# Redesigning a nanobody against a Rhodobacterales phosphotyrosine protein phosphatase

The target, a phosphotyrosine protein phosphatase from Rhodobacterales: MTNVLFICGKARKRSPTAADVLARWQGFSTDFAGLSRDADEVVSPEHIDWADIIFVMERKHKARLRTKFGSLAAGLKLISLDIPDKFDTHEPALVDILIQKLTAHFGPIT

The starting nanobody, numbered sequentially along its chain: DVQLQESGGGLVQAGGSLRLSCAASGSIFSLAVMGWWRQAPGKEREFVARILKSGEIALADSVKGRFTISIDSAENTLALQMNRLKPEDTAVYYCFALNFGEYWGQGTQVTVSS

Predicted starting complex, target first:
């Protein structure tokens, strides 16, 4: 399995939706986490160590992740999906954007 | 930092075959995704094929049954076997890798004459 971690602020809307959308492709194991102290699933060193690929929802999340994890995150080349905090969990518009962006990285749903 | 170098491009008649190779710095088995994208003149770059660390393969519909993607562990290379080539396959082909970041080769020209 290829391990893909999705990170946003609170891990309530965008990142869990992204994890569910990528699960439609074959060959991926997905998880999600949040950067805020009050996130439903707070990002941990174990998340970072588990991941083969890390997507953040916004570019500002890259800097926050690096600040939080220091040397563990220092060499990571994080990929931003550039999806703003405007959507509810599994909102159809969010799902469509995620399919489009994930297809751009991984090709069509398999 | 991963460096990717393509080879094997060239001019071929329609119906012919070419084999592209992509050499990676370091072990290709450490990369989460490796694949091929192509860009024809005046068009956006488009997906061709990729293979996951798990071995799962995806191919664009336009190349299914004609193109095969594989890893040559002995040579530490990614390969794209292109059979029954069509003029529509004419493009610059880019090797692509994804791990902690996106990595692209410089591209190799494939030209299919009618």

All structures and binding outcomes here are computed, not measured.

## p.Phe96Tyr

The binder's Phe96, in CDR3, only grazes target His105. Would p.Phe96Tyr make predicted binding worse or better?

Better. Tyr96 hydrogen-bonds to the backbone of His105, so the added hydroxyl probably turns a glancing contact into an anchor. This becomes the best design so far.

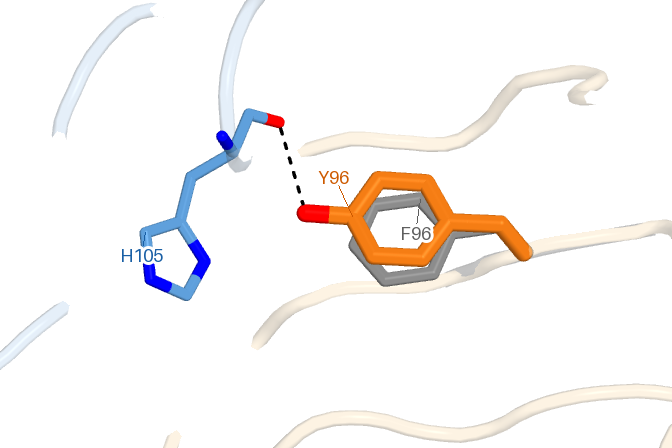
The p.Phe96Tyr change beside target His105, with the old side chain in gray, the new one in orange and the target in blue. Only one of the repeated predictions is pictured each time, with dashes for its possible hydrogen bonds; a bond that most other predictions lack is treated as absent in the text.

## p.Leu98Ile

Leu98, in the binder's CDR3, rests against target Ile53, Ile79 and Phe106. Which way does p.Leu98Ile move predicted binding?

Neither way. Ile98 keeps Ile53 and Phe106 and trades Ile79 for His105, apparently an even exchange between similar hydrophobic side chains. Leu98 stays.

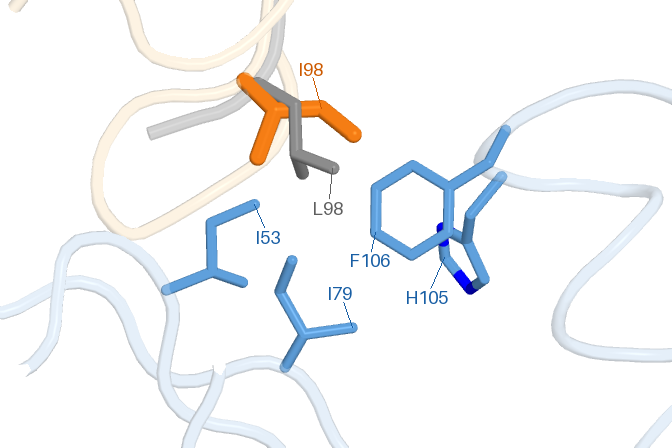
The p.Leu98Ile change with target Ile53, Ile79, His105 and Phe106.

## p.Val33Trp

The binder's Val33, in CDR1, touches target Phe106. After p.Val33Trp, how well is the nanobody expected to bind?

Far less well. The design cannot be placed on the target with confidence, so there are no contacts to read. Tryptophan may simply be too large, and Val33 stays.

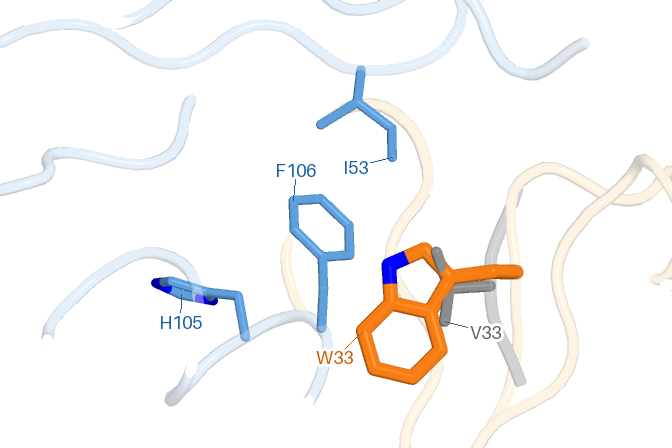
The p.Val33Trp change with target Ile53, His105 and Phe106.

## p.Glu102Arg

Glu102, in the binder's CDR3, lies against target His105 and hydrogen-bonds to it. Suppose p.Glu102Arg were introduced: what would happen to binding?

It is predicted to weaken. Arg102 still touches His105 but bonds to the backbone of target Ala104 instead, and binder Gly101 loses its backbone bond to target Lys77. An acid probably suits the histidine better, so Glu102 stays.

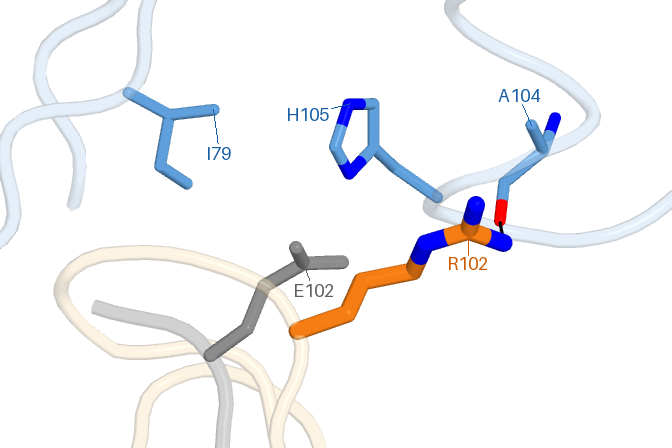
The p.Glu102Arg change with target Ile79, Ala104 and His105.

## p.Gly101Ala

The binder's Gly101, in CDR3, makes a backbone-to-backbone hydrogen bond with target Lys77. Does p.Gly101Ala damage predicted binding?

It doesn't; binding improves. Ala101 nestles against Lys77 in place of that bond, and binder Phe100 gains contact with target Ile53. The methyl group may add packing while steadying the loop. Ala101 joins Tyr96 in the best design so far.

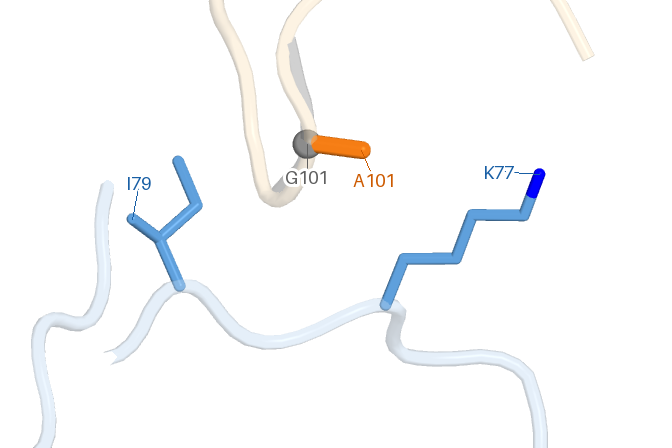
The p.Gly101Ala change with target Lys77 and Ile79.

## p.Glu56Tyr

Glu56, in the binder's CDR2, sits against target Gly27. Would p.Glu56Tyr leave modelled binding worse or better?

Worse. Tyr56 covers both Gln26 and Gly27, but binder Lys53 stops packing against target Asp52. The extra surface may not make up for the lost negative charge. Glu56 stays.

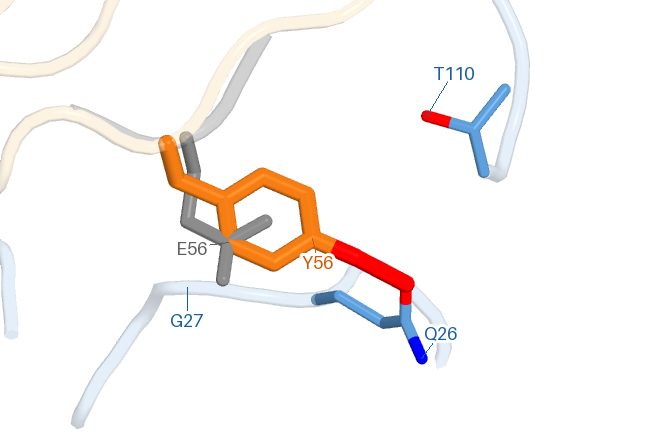
The p.Glu56Tyr change with target Gln26, Gly27 and Thr110.

## p.Glu56Ser

In p.Glu56Ser, a small polar residue replaces the same glutamate beside target Gly27. In which direction does predicted binding go?

Downward. Ser56 finds no lasting partner, and binder Lys53 and Ser54 lose their packing against target Asp52 and Met1, respectively. Large and small neutral replacements both fall short, hinting that the charge matters. Glu56 is kept.

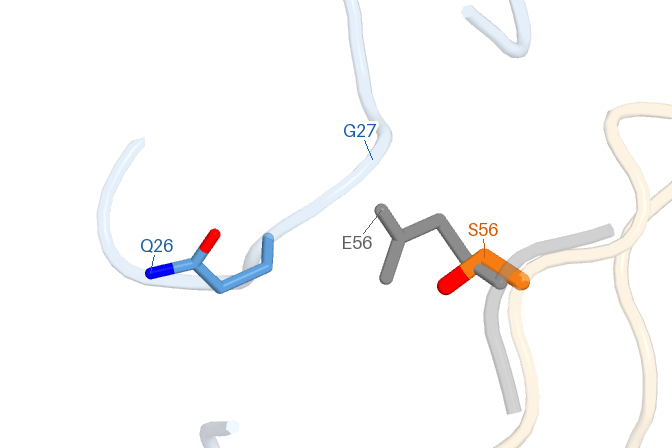
The p.Glu56Ser change with target Gln26 and Gly27.

## p.Ser54Asn

The binder's Ser54, in CDR2, touches target Met1. How well should the nanobody bind after p.Ser54Asn?

About as well as before, by prediction. Asn54 also touches Met1, suggesting that either small polar residue fits. Binder Phe100 gains a backbone bond to target Leu78 without evident benefit, and Ser54 stays.

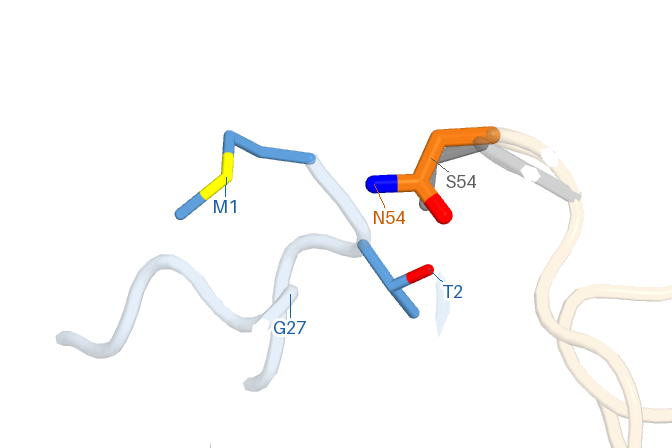
The p.Ser54Asn change with target Met1, Thr2 and Gly27.

## p.Tyr96Arg

In the best design so far, Tyr96 hydrogen-bonds to target His105. What would p.Tyr96Arg do to binding?

It is expected to weaken it. Arg96 bonds to both the side chain and backbone of His105, but binder Glu102 loses its own bond to that histidine, and CDR2 loses packing against target Met1 and Asp52. Arginine may be displacing a useful partner. Tyr96 stays.

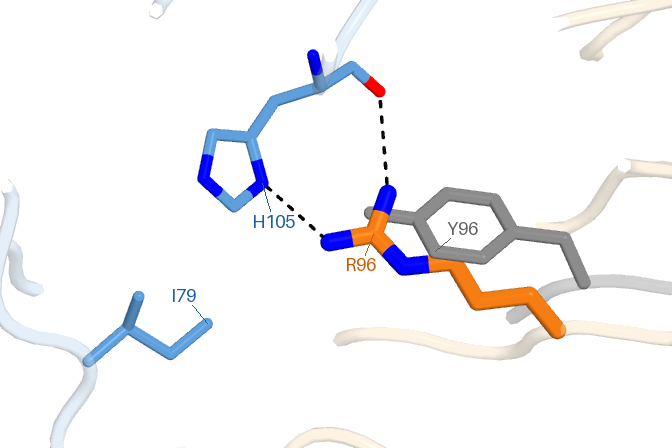
The p.Tyr96Arg change with target Ile79 and His105.

## p.Ala101Val

The binder's Ala101 leans on target Lys77. Does p.Ala101Val harm predicted binding?

It does. Val101 touches the same lysine, so the contacts don't explain the drop. Valine branches close to the backbone, which may suit this loop poorly. Ala101 stays.

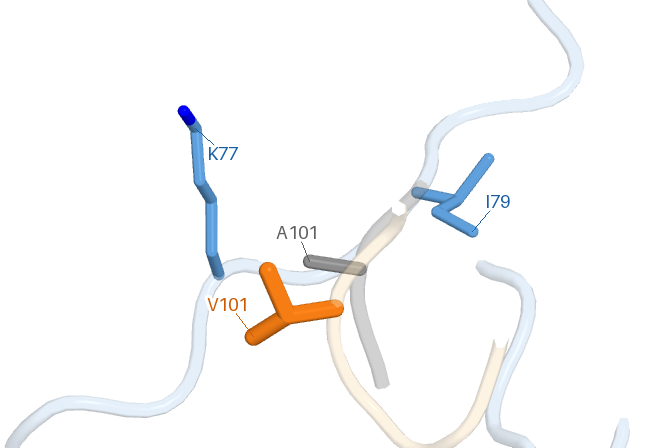
The p.Ala101Val change with target Lys77 and Ile79.

## p.Leu52Tyr

Leu52, in the binder's CDR2, lies against target Gly27 and Phe28. Would p.Leu52Tyr make computed binding worse or better?

Far worse. No reliable arrangement of the complex emerges, perhaps because a long, rigid ring cannot fit where leucine does. The change is dropped.

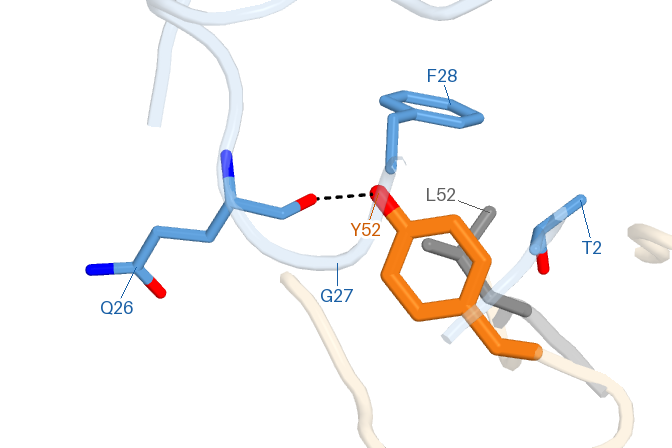
The p.Leu52Tyr change with target Thr2, Gln26, Gly27 and Phe28.

## p.Val33Tyr

The binder's Val33 still meets target Phe106. Which way does predicted binding shift with p.Val33Tyr?

Sharply downward. As with tryptophan, the nanobody's placement becomes uncertain. The two results suggest there is little room here for an aromatic ring, and Val33 remains.

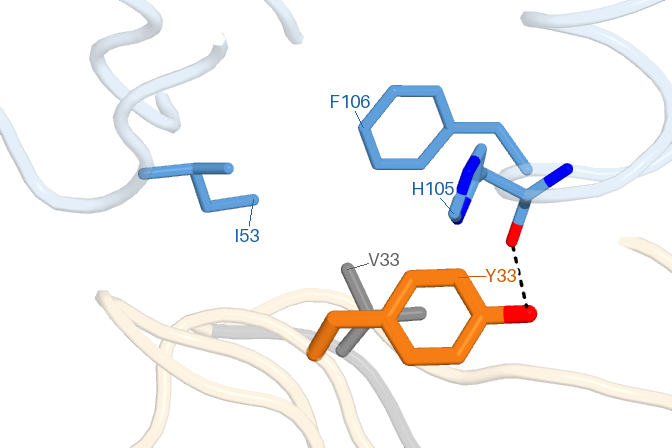
The p.Val33Tyr change with target Ile53, His105 and Phe106.

## p.Tyr96Asp

With p.Tyr96Asp, a short acid replaces the binder tyrosine that bonds to target His105. How well is this design predicted to bind?

Less well than the best design so far. Asp96 makes no consistent contact, and the salt bridge from binder Asp1 to target Lys77 disappears, along with some CDR2 packing. Aspartate probably lacks the reach, so Tyr96 stays.

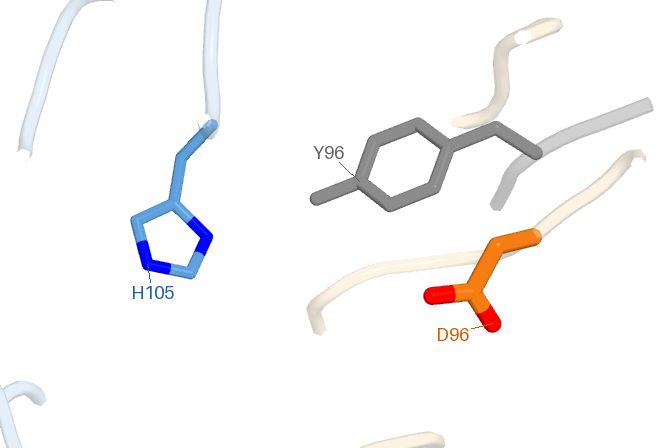
The p.Tyr96Asp change beside target His105.

## p.Arg50Met

The binder's Arg50, in CDR2, hydrogen-bonds to the backbone of target Phe106. Suppose p.Arg50Met were made: what would become of binding?

It would weaken, according to the prediction. Met50 settles against Phe28 and Phe106, and binder Trp37 and Phe47 gain contacts too. But methionine's side chain cannot donate a hydrogen bond, and the added packing seems a poor substitute. Arg50 stays.

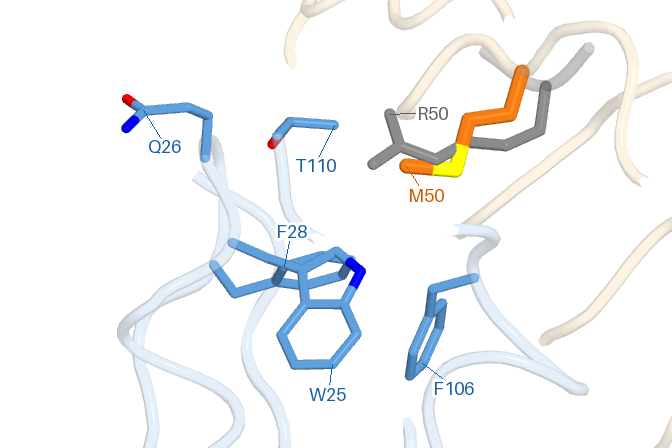
The p.Arg50Met change with target Trp25, Gln26, Phe28, Phe106 and Thr110.

## p.Glu56Asp

The change p.Glu56Asp shortens the binder side chain that touches target Gly27. Does it damage modelled binding?

It doesn't; binding holds steady. Asp56 only brushes Gln26 and Gly27, yet avoids the decline seen with tyrosine and serine. Negative charge thus seems to matter more than packing, though no salt bridge explains why. Glu56 stays.

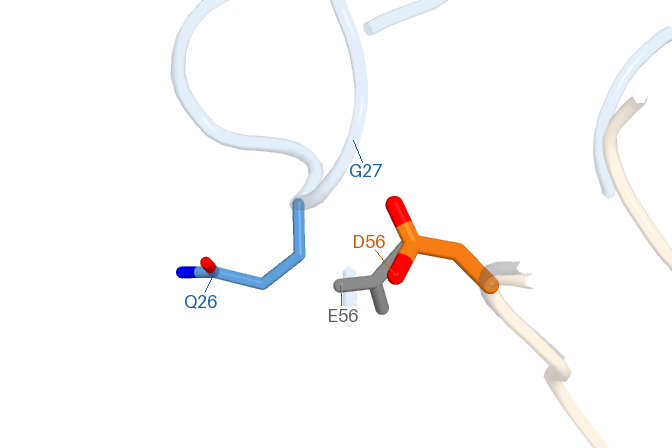
The p.Glu56Asp change with target Gln26 and Gly27.

## p.Leu98Ile with Ala101 in place

The binder's Leu98 now touches target Ile53 and Phe106. Would p.Leu98Ile make predicted binding worse or better in this setting?

Better. Ile98 keeps both contacts and adds His105, while binder Tyr96 moves its bond to that histidine's backbone. Only Ala101 distinguishes this from the earlier attempt. Here leucine has no Ile79 contact to give up, which may turn an even trade into a gain. Ile98 is carried forward.

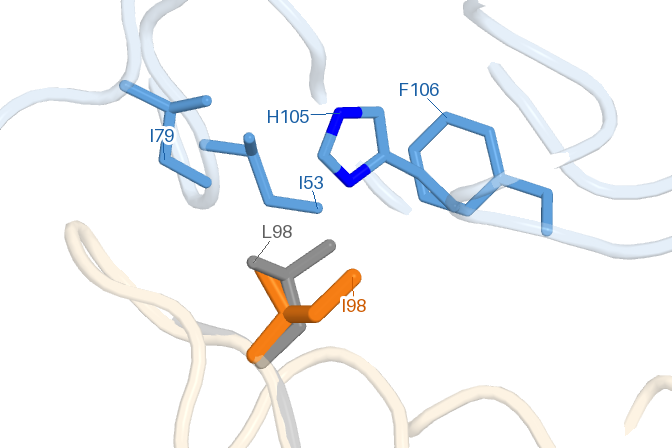
The p.Leu98Ile change with target Ile53, Ile79, His105 and Phe106.

## p.Leu52Asp

The binder's Leu52 rests on target Gly27 and Phe28. In which direction does p.Leu52Asp take predicted binding?

Upward. The binder's new Asp52 hydrogen-bonds to target Thr2 and the backbone of Met1. Neighbors adjust: binder Val33 moves from target Phe106 to Thr2, and binder Ala32 reaches the target's own Asp52. A compact acid seems to exploit polar groups that leucine cannot use. This is now the best design so far.

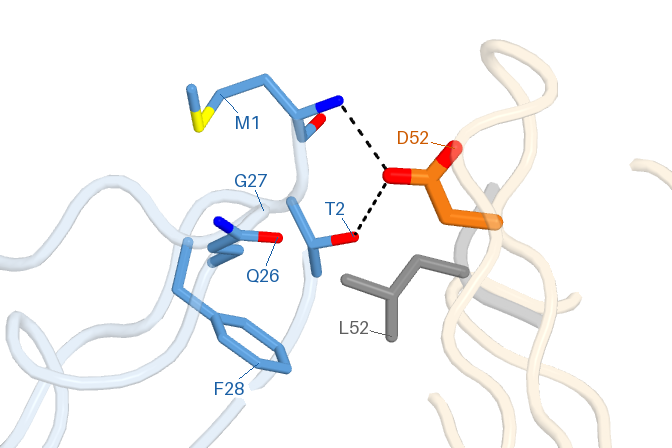
The p.Leu52Asp change with target Met1, Thr2, Gln26, Gly27 and Phe28.

## p.Asp52Ile

The binder's Asp52 bonds to target Met1 and Thr2. After p.Asp52Ile, how well is the nanobody expected to bind?

Less well. Ile52 returns to Gly27 and Phe28, much like leucine, and binder Val33 returns to target Phe106. This supports the idea that hydrogen bonds are worth more here than hydrophobic contact. The aspartate stays.

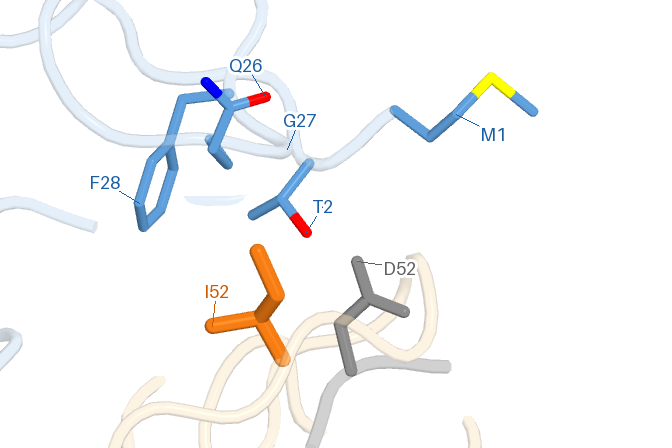
The p.Asp52Ile change with target Met1, Thr2, Gln26, Gly27 and Phe28.

## p.Ala101Glu

The binder's Ala101 sits against target Lys77. What would happen to binding if p.Ala101Glu were introduced?

Little change is predicted. Glu101 touches Lys77 but forms no salt bridge. Since this longer residue is tolerated, valine's trouble more likely comes from its branching than its size. Ala101 stays.

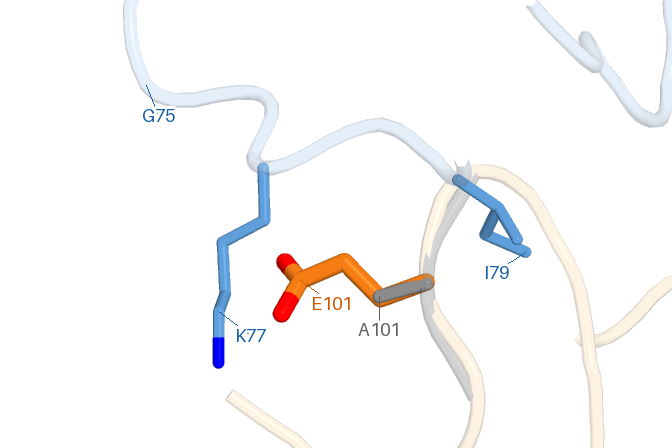
The p.Ala101Glu change with target Gly75, Lys77 and Ile79.

## The best design overall

The best design carries p.Leu52Asp/p.Phe96Tyr/p.Leu98Ile/p.Gly101Ala. It is predicted to bind far better than the starting nanobody, and its interface is modelled with confidence.

Its sequence is: DVQLQESGGGLVQAGGSLRLSCAASGSIFSLAVMGWWRQAPGKEREFVARIDKSGEIALADSVKGRFTISIDSAENTLALQMNRLKPEDTAVYYCYAINFAEYWGQGTQVTVSS

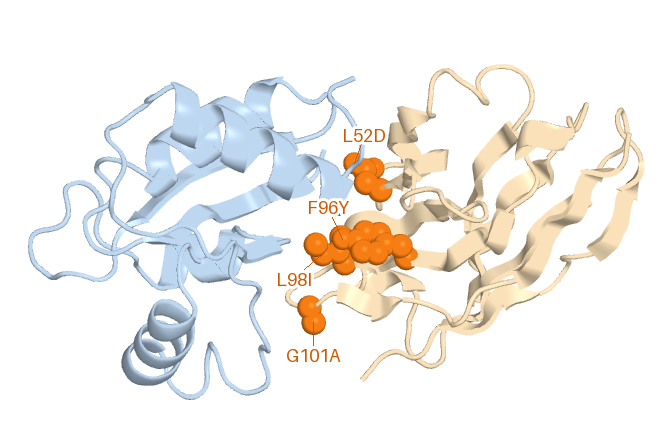
The whole final complex, with the target in pale blue, the binder in pale orange and the side chains that differ from the start as orange spheres.

## What this target wants from a binder

The predictions favor hydrophobic contact surrounded by well-placed hydrogen bonds. Binder Ile98 covers target Ile53, Ile79 and Phe106 in the final model, with Phe100 against Ile53, Ile54 and Leu76. Framework residues Trp37 and Phe47 cover the target from Ala104 to Pro108, though neither they nor Phe100 were varied.

Around the target helix bearing His105 and Phe106, the models prefer tyrosine at binder position 96 and glutamate at 102 to bond with the histidine, and arginine at 50 to bond with the backbone. Near the target's N-terminus, they favor aspartate at binder position 52 and an acid at 56, and accept serine or asparagine at 54. Against target Lys77, alanine at binder position 101 is enough, and glutamate does about as well.

The predictions argue most strongly against large aromatics at binder positions 33 and 52. They also disfavor arginine at 96 or 102, aspartate at 96, valine at 101, losing the acid at 56, and trading the hydrogen bonds at 50 or 52 for hydrophobic packing.